User: The target is the DNA-binding protein WhiA from a Clostridiales bacterium, possibly just one domain of it.

Target sequence: MLVQKYVDGKTARAGNLMLANTDKSVSAAIRQYHDAVTLRDATCGFIGVPKEIKDVAEARIEHADISLDELVERLPEKITKSGLYHRLQKLHELAEKIREEGK

Starting nanobody, numbered sequentially along the chain: EVQLVESGGGLVQTGDSLRLSCAASGSTKSFDIDAWFRQAPGKQRELVARVTLGIFINYADFAKVRFTISRDTAKQTVYLQMSSLRPEDTAVYYCAVARNRVSYWGQGTQVTVSS

A model of the two together, with the target as the first chain:
């Protein structure tokens, strides 16, 4: 089995973490990153997406591997961790809708 | 290849209603952005209404009360219901759609509102 060395970069880090089968917070971060990219690409850069969803999606794209405790501090609006979680759940729902309609 | 055909334009009187339709062909999938724009003579094209992901609706200020955007996904058709039309609504109305950073525009339909 080929051992893949870690390489700097958001895409390389996400790919390596998926291969390494790490803890639950890392797996959620990888999912959230893919959800955010899916939404960004489908909506041509978040056109018409509510600001609160756009902000969390952009933050996760920029910081693909940090915890929710760290991510909440990177948002332009101060919100609770619970509020961040709900916005990320909505992001996931939107991304799933895009994936299903793209089949 | 996706093609958009607008219909429903015409000459009407102040206070009348019209429904514009935009039928998409060449795609079996819904678009992620559906929109109507308009352009009056000598003016810049401006947004009238937009639906994002079929759920997030934005209207221009002039349209918020009098116009309604909607979709019929089964027919791949986007509508603009216009009511209480005024002479200043006179313009060519364009439908536009987008998916995955690719956008498509119709050729436009003329709406003329007389006094």
């Amino acid at each position: 089995m080929l051992v893949q060395k870690y390489v700097d970069g958001k895409t390389a880090r996400a790919g390596n973490l998926m291969l390494a089968n790490t803890d639950k917070s890392v797996s959620a971060a990888i999912r959230q990153y893919h959800d955010a990219v899916t939404l960004r690409d489908a909506t041509c850069g978040f056109i018409g997406v509510p600001k609160e969803i756009k902000d969390v999606a952009e933050a996760r794209i920029e910081h693909a591997d940090i915890s929710l405790d760290e991510l909440v501090e990177r948002l332009p609006e101060k919100i609770t961790k619970s509020g961040l979680y709900h916005r990320l759940q909505k992001l996931h729902e939107l991304a799933e809708k895009i994936r299903e309609e793209g089949k | 290849e996706v093609q958009l055909v607008e219909s429903g334009g015409g000459l009407v009187q102040t206070g009348d209603s019209l429904r514009l339709s935009c039928a998409a062909s060449g795609s079996t999938k819904s678009f992620d952005i559906d929109a109507w724009f308009r352009q009056a003579p000598g003016k810049q094209r401006e947004l009238v209404a937009r639906v994002t992901l079929g759920i997030f609706i934005n209207y221009a200020d002039f349209a918020k009360v009098r116009f309604t955007i909607s979709r019929d996904t089964a027919k791949q058709t986007v509508y603009l219901q216009m009511s209480s039309l005024r002479p200043e609504d006179t313009a060519v109305y364009y439908c536009a759609v987008a998916r995955n950073r690719v956008s498509y525009w119709g050729q436009g339909t003329q709406v003329t509102v007389s006094s």

Model: All structures and changes in binding described here come from computer prediction, not from laboratory measurement.

User: In round one, what happens on changing the binder's threonine 52 to valine?

Model: The variant comes out far behind in the prediction. Thr52, in CDR2, rests against target Thr43 and Gly48 and hydrogen bonds to the backbone of target Ile47. Valine has a similar shape but no hydroxyl, and the model finds no reliable placement for this binder, which suggests that the bond matters.

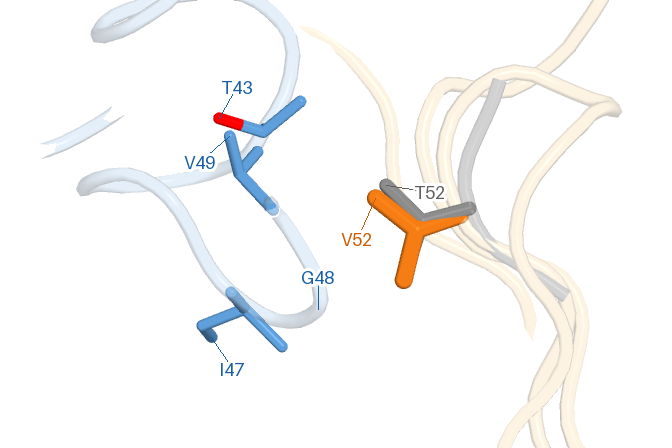
Threonine 52 to valine is overlaid on the earlier pose near target Thr43, Ile47 and Gly48, with the old side chain gray, the new one orange and target residues blue. Dashes in these pictures mark polar contacts in a single prediction; the text goes by what most predictions agree on, which may be fewer bonds.

User: What about threonine 52 to asparagine, with asparagine 100 to aspartate?

Model: This pair is much less likely to bind, by the model, and has no dependable docking position. Asparagine may not reproduce threonine's bonding geometry, while aspartate puts a negative charge in CDR3, where Asn100 grazes target Asp41 and Ala42. Either could be responsible.

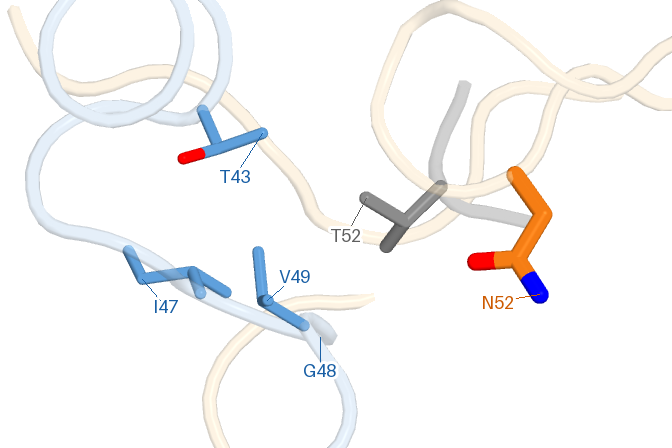
Threonine 52 to asparagine is shown beside target Thr43, Ile47 and Gly48.

User: And alanine 98 to glycine, with serine 103 to methionine?

Model: These CDR3 mutations are predicted to stabilize the complex greatly, and both enter the working design. Ser103 has no consistent partner, whereas Met103 lies against target Cys44, a good match for a flexible, nonpolar side chain. Binder residue 98 only brushes that cysteine, and as glycine also brushes target Ala42. The new packing may help, as may a more flexible backbone, but their effects cannot be separated.

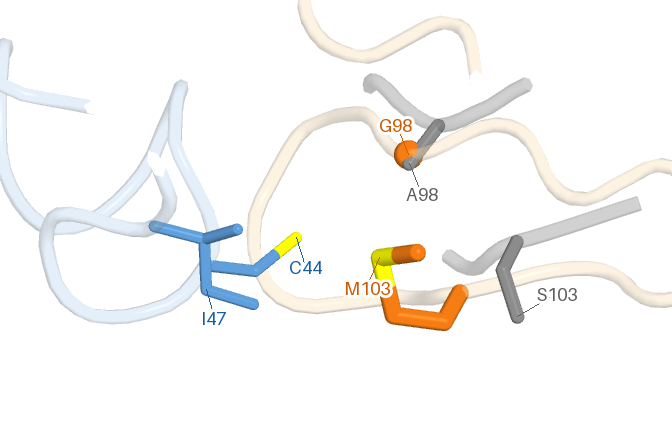
Serine 103 to methionine and alanine 98 to glycine appear with target Cys44 and Ile47.

User: How does phenylalanine 56 to glutamine fare?

Model: It is predicted to bind far more weakly than the working design. The CDR2 ring sits against target Pro50 and Leu94, and with glutamine no convincing complex emerges. A polar amide probably suits that hydrophobic patch poorly.

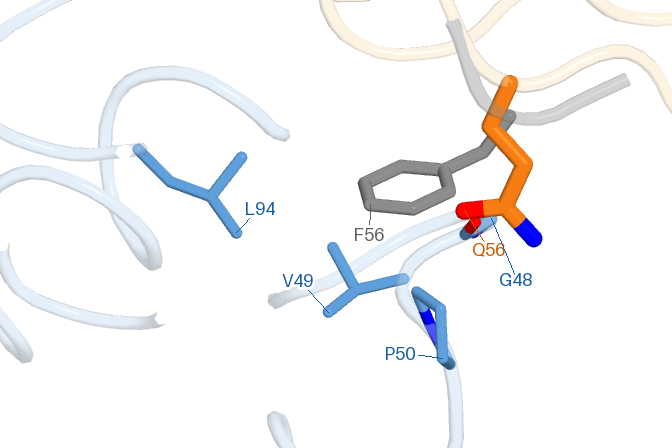
Phenylalanine 56 to glutamine is overlaid on the earlier pose near target Pro50 and Leu94.

User: What does lysine 29 to glycine do?

Model: The prediction puts it far behind. Lys29, in CDR1, hydrogen bonds to the backbone of target Gly102, while the glycine variant cannot be placed with confidence. Losing that bond or loosening the loop could explain this.

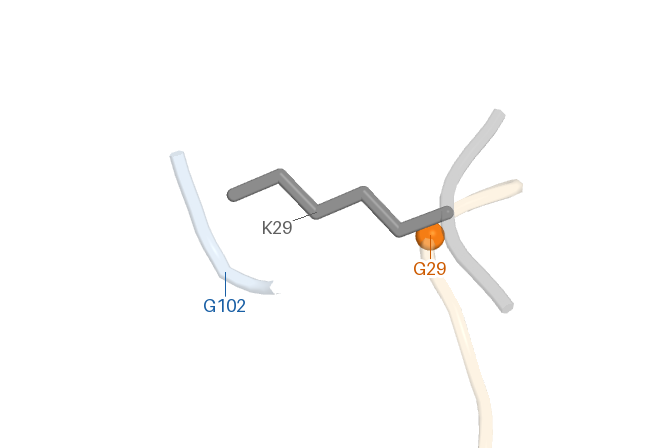
Lysine 29 to glycine is overlaid on the earlier pose beside target Gly102.

User: Round six combines isoleucine 33 to leucine and leucine 53 to histidine. What follows?

Model: The model rates binding much less likely and settles on no clear arrangement. In the working design, Ile33 of CDR1 meets target Thr43, Cys44 and Ile47, and Leu53 of CDR2 meets target Thr43 and Ile98. Different branching or a polar ring could each disturb this largely nonpolar fit.

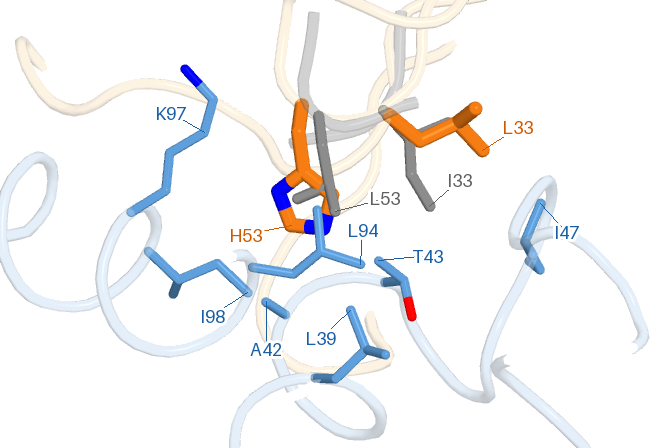
Isoleucine 33 to leucine and leucine 53 to histidine are overlaid on the earlier pose near target Thr43, Ile47 and Ile98.

User: What about aspartate 32 to phenylalanine?

Model: It is predicted to bind more tightly, and it joins the working design. Asp32, in CDR1, leans only on target Ala42. The ring keeps that contact and extends to target Ile98 and Glu101, probably covering this helical surface better than a short, charged side chain can.

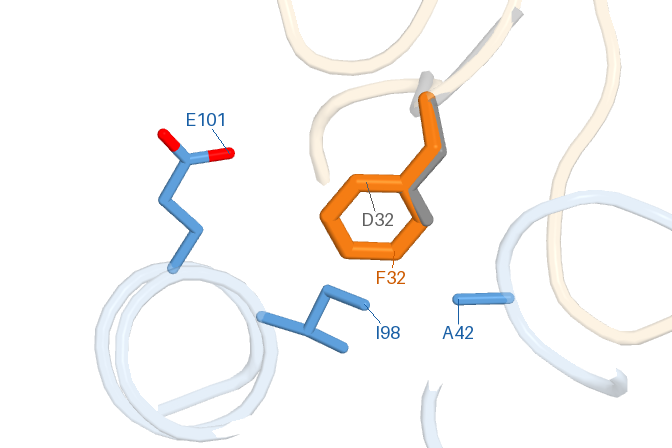
Aspartate 32 to phenylalanine is shown with target Ala42, Ile98 and Glu101.

User: And threonine 52 to leucine, with phenylalanine 56 to tyrosine?

Model: Together they are predicted to destabilize the complex severely, leaving no trustworthy pose. Leucine cannot make threonine's bond to target Ile47, and tyrosine adds a hydroxyl to the ring that meets target Pro50 and Leu94. This round cannot tell those effects apart.

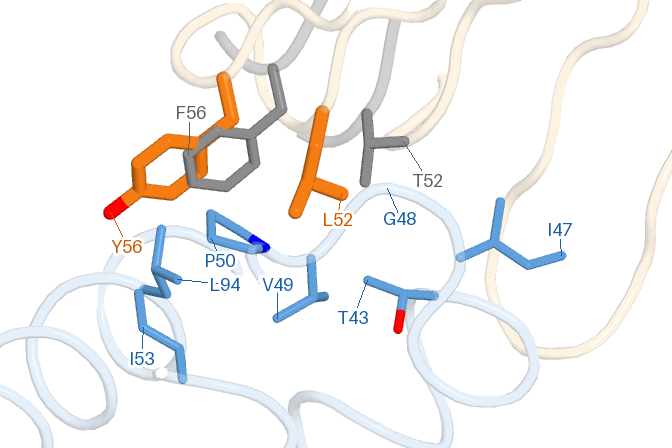
Threonine 52 to leucine and phenylalanine 56 to tyrosine appear with target Ile47, Pro50 and Leu94.

User: What does threonine 52 to valine do in the current working design?

Model: It comes out behind in the prediction, though less sharply than in round one. This time the binder stays docked, with Val52 still against target Thr43 and Gly48 but lacking the bond to Ile47. That points more directly to the value of the hydroxyl.

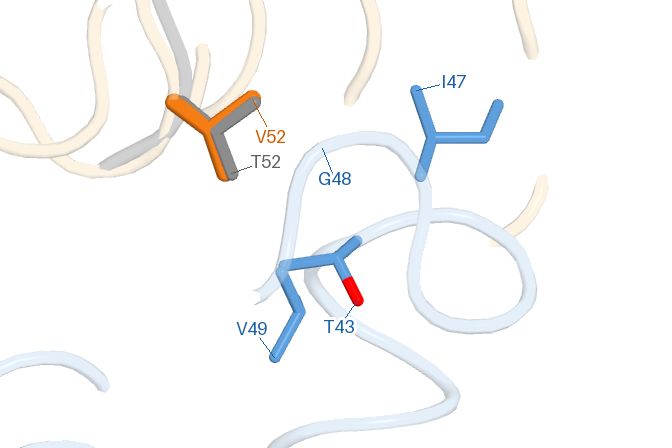
Threonine 52 to valine is shown among target Thr43, Ile47 and Gly48.

User: How about phenylalanine 56 to tryptophan, with asparagine 100 to lysine?

Model: Weaker binding is predicted. Trp56 keeps target Pro50 and Leu94 and adds Val49, while Lys100 preserves the backbone hydrogen bond that Asn100 now makes with target Asp41. The contacts do not explain the decline.

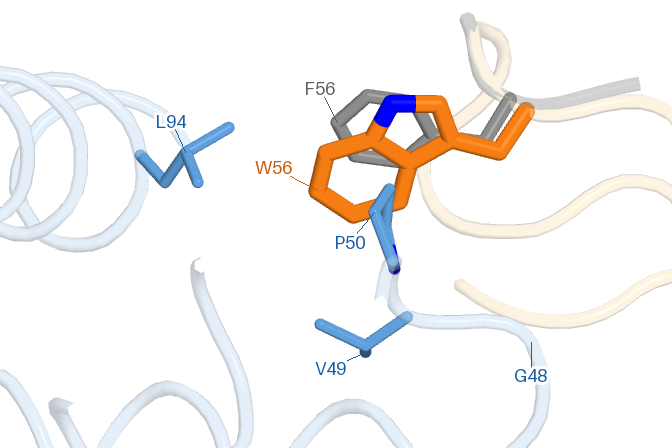
Phenylalanine 56 to tryptophan is shown with target Val49, Pro50 and Leu94.

User: What comes of arginine 99 to tyrosine, with arginine 101 to isoleucine?

Model: This CDR3 pair is less likely to bind, by the model. Binder residue 99 hardly meets the target in either form. Ile101 keeps its packing and backbone bond with target Asp41 but loses arginine's salt bridge to it, and binder Asn100 loses its bond there too. Those losses may outweigh both relief from the like charge of target Arg40 and a new bond from binder Ser30 to the backbone of target Glu101.

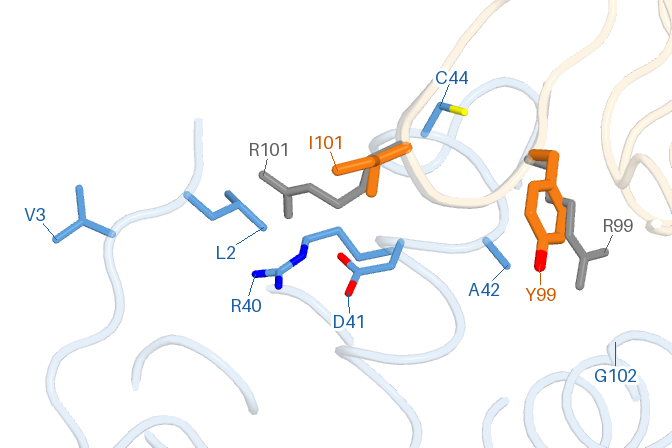
Arginine 99 to tyrosine and arginine 101 to isoleucine appear with target Arg40, Asp41 and Cys44.

User: And threonine 52 to leucine alone?

Model: It falls far behind in the prediction, with no credible docking, so it does not need round eight's tyrosine to cause a large loss. Leucine lacks the hydroxyl that bonds to target Ile47, and its bulk may crowd target Thr43 and Gly48.

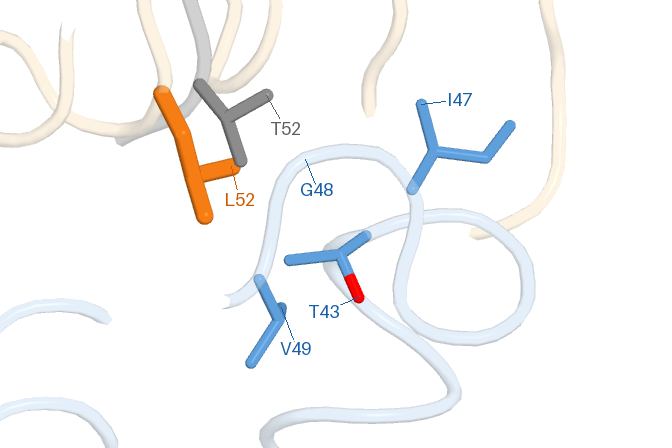
Threonine 52 to leucine is shown beside target Thr43, Ile47 and Gly48.

User: What happens with phenylalanine 56 to isoleucine?

Model: It is predicted to destabilize the complex. Ile56 loses target Leu94 and only skims Gly48 and Pro50, so hydrophobicity without the ring's reach seems insufficient. Elsewhere, binder Arg50 gains contact with target Gly48 and binder Ile55 with target Lys97, but binder Thr52 leaves target Thr43 and binder Asn100 loses its bond to target Asp41.

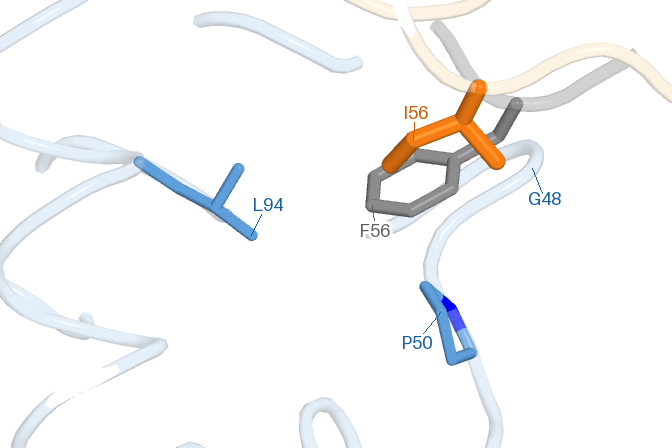
Phenylalanine 56 to isoleucine appears with target Gly48, Pro50 and Leu94.

User: Round fourteen pairs lysine 29 to arginine with arginine 101 to alanine. How does it fare?

Model: The pair is predicted to bind more weakly. Arg29 hydrogen bonds to the backbone of target Gly102, which Lys29 by now only grazes. Ala101 retains the backbone bond with target Asp41 but gives up the packing and salt bridge. That loss is a plausible cause, though the mutation is not isolated.

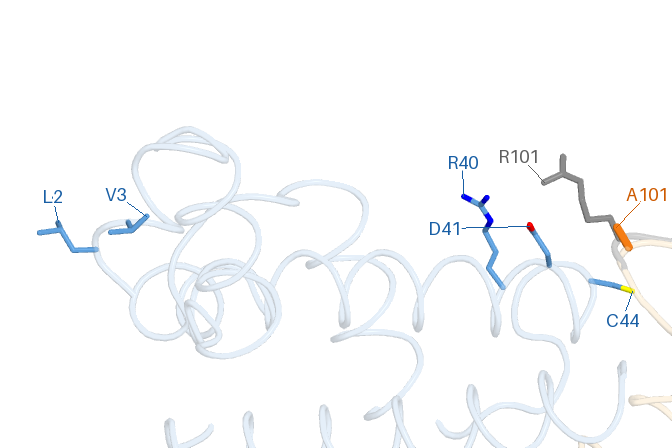
Arginine 101 to alanine is shown near target Arg40, Asp41 and Cys44.

User: What about phenylalanine 32 to tyrosine?

Model: It comes out about level in the prediction, and the working design keeps Phe32. Tyrosine still covers target Ala42 and Ile98, trading contact with target Glu101 for a hydrogen bond to the Ile98 backbone. Either ring seems to suit the site.

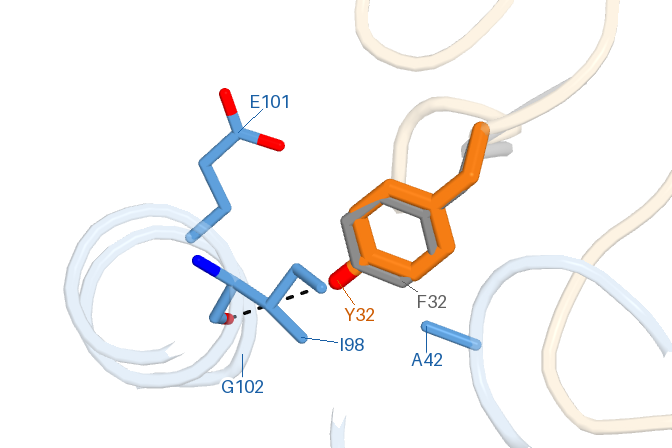
Phenylalanine 32 to tyrosine appears with target Ala42, Ile98 and Glu101.

User: And lysine 29 to tyrosine, with phenylalanine 56 to valine?

Model: Binding is predicted to be much weaker. Tyr29 loses lysine's light touch on target Gly102, while Val56 misses target Leu94 and scarcely reaches Gly48 and Pro50. This resembles the isoleucine result at 56, although both mutations may contribute.

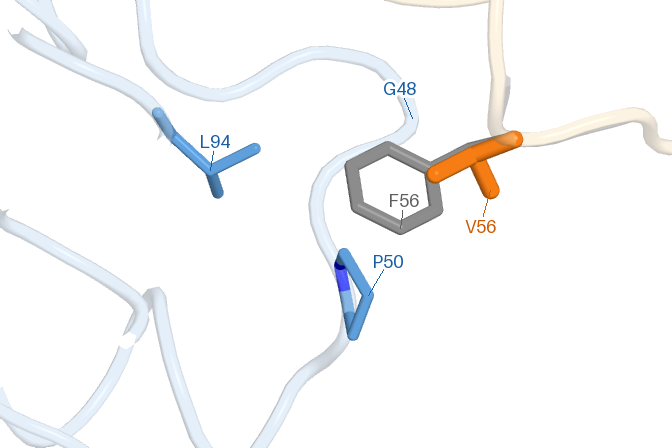
Phenylalanine 56 to valine is shown with target Gly48, Pro50 and Leu94.

User: What does arginine 50 to lysine do?

Model: It makes binding less likely, by the model. Arg50, in CDR2, presses against target Ile47, whereas lysine makes only glancing contact with Ile47 and Gly48. Since the charge is unchanged, arginine's longer reach and flat end probably matter.

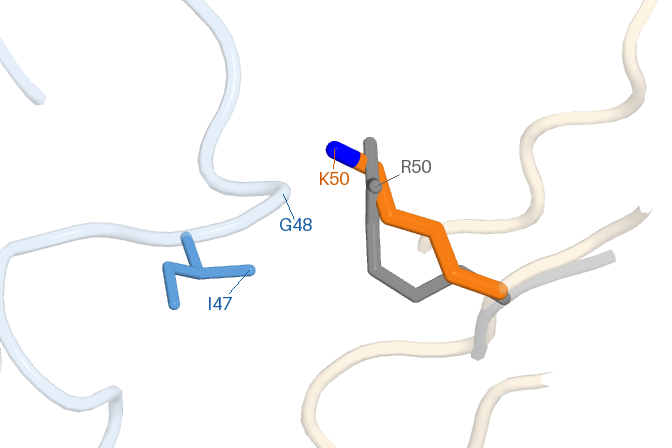
Arginine 50 to lysine appears beside target Ile47 and Gly48.

User: How about methionine 103 to phenylalanine?

Model: The prediction places it behind the working design. The ring keeps target Cys44 and adds Ile47, but binder Asn100 loses its backbone bond to target Asp41. A rigid ring may nudge CDR3 out of position where methionine can adapt.

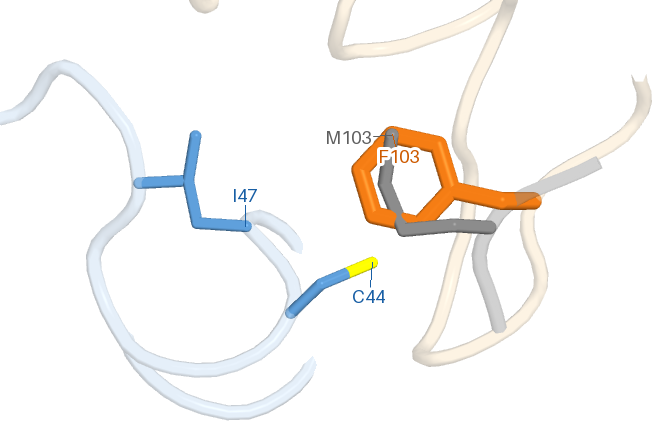
Methionine 103 to phenylalanine is shown with target Cys44 and Ile47.

User: And phenylalanine 32 to valine, with isoleucine 33 to serine?

Model: These are predicted to destabilize the complex greatly. Val32 holds target Ala42 but loses Ile98 and Glu101, and Ser33 keeps none of isoleucine's contacts with target Thr43, Cys44 and Ile47. The binder shifts: its Thr52 and Leu53 leave target Thr43, and Thr52 loses its bond to target Ile47, although Leu53 gains a backbone bond to target Lys97. The larger CDR1 side chains may together help hold CDR2 in place.

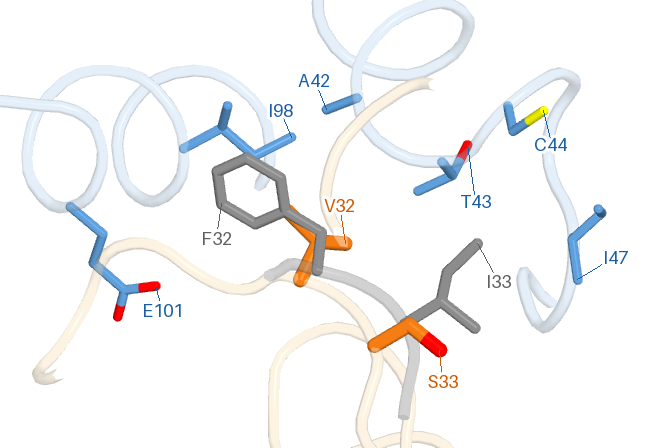
Phenylalanine 32 to valine and isoleucine 33 to serine appear with target Ala42, Thr43, Ile47 and Ile98.

User: Which design is best overall, and what does this target want from a binder?

Model: The best carries aspartate 32 to phenylalanine, alanine 98 to glycine and serine 103 to methionine. It comes out far ahead of the start in the prediction, with a confidently modelled interface.

Final design: EVQLVESGGGLVQTGDSLRLSCAASGSTKSFFIDAWFRQAPGKQRELVARVTLGIFINYADFAKVRFTISRDTAKQTVYLQMSSLRPEDTAVYYCAVGRNRVMYWGQGTQVTVSS

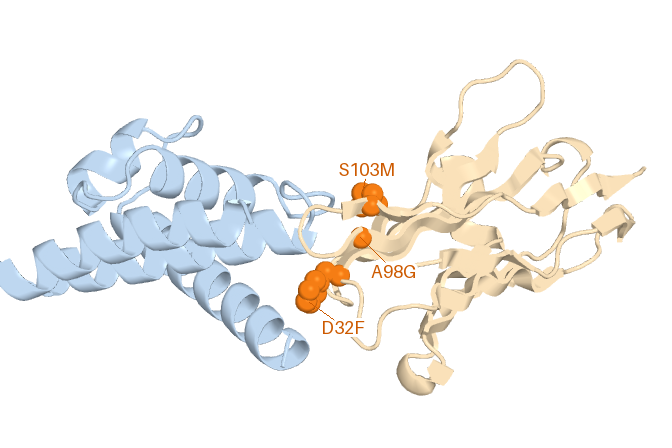
The whole final complex shows the target in pale blue and the binder in pale orange, with side chains that differ from the start as orange spheres.

The predictions favor nonpolar packing around a few well-placed polar contacts. On the binder, that means an aromatic ring at 32 against target Ala42 and Ile98, phenylalanine at 56 against target Pro50 and Leu94, and threonine at 52 bonding to the backbone of target Ile47, with arginine at 50 alongside. From paired mutations, and so less certainly, they favor binder Ile33 and Leu53 around target Thr43, Met103 on target Cys44 together with binder Gly98, and binder Arg101 forming a salt bridge with target Asp41.

They disfavor removing the hydroxyl at 52, placing a smaller or polar side chain at 56, and putting glycine at 29. Extra contacts alone are no guarantee of tighter predicted binding, particularly when they cost a CDR3 backbone bond to target Asp41.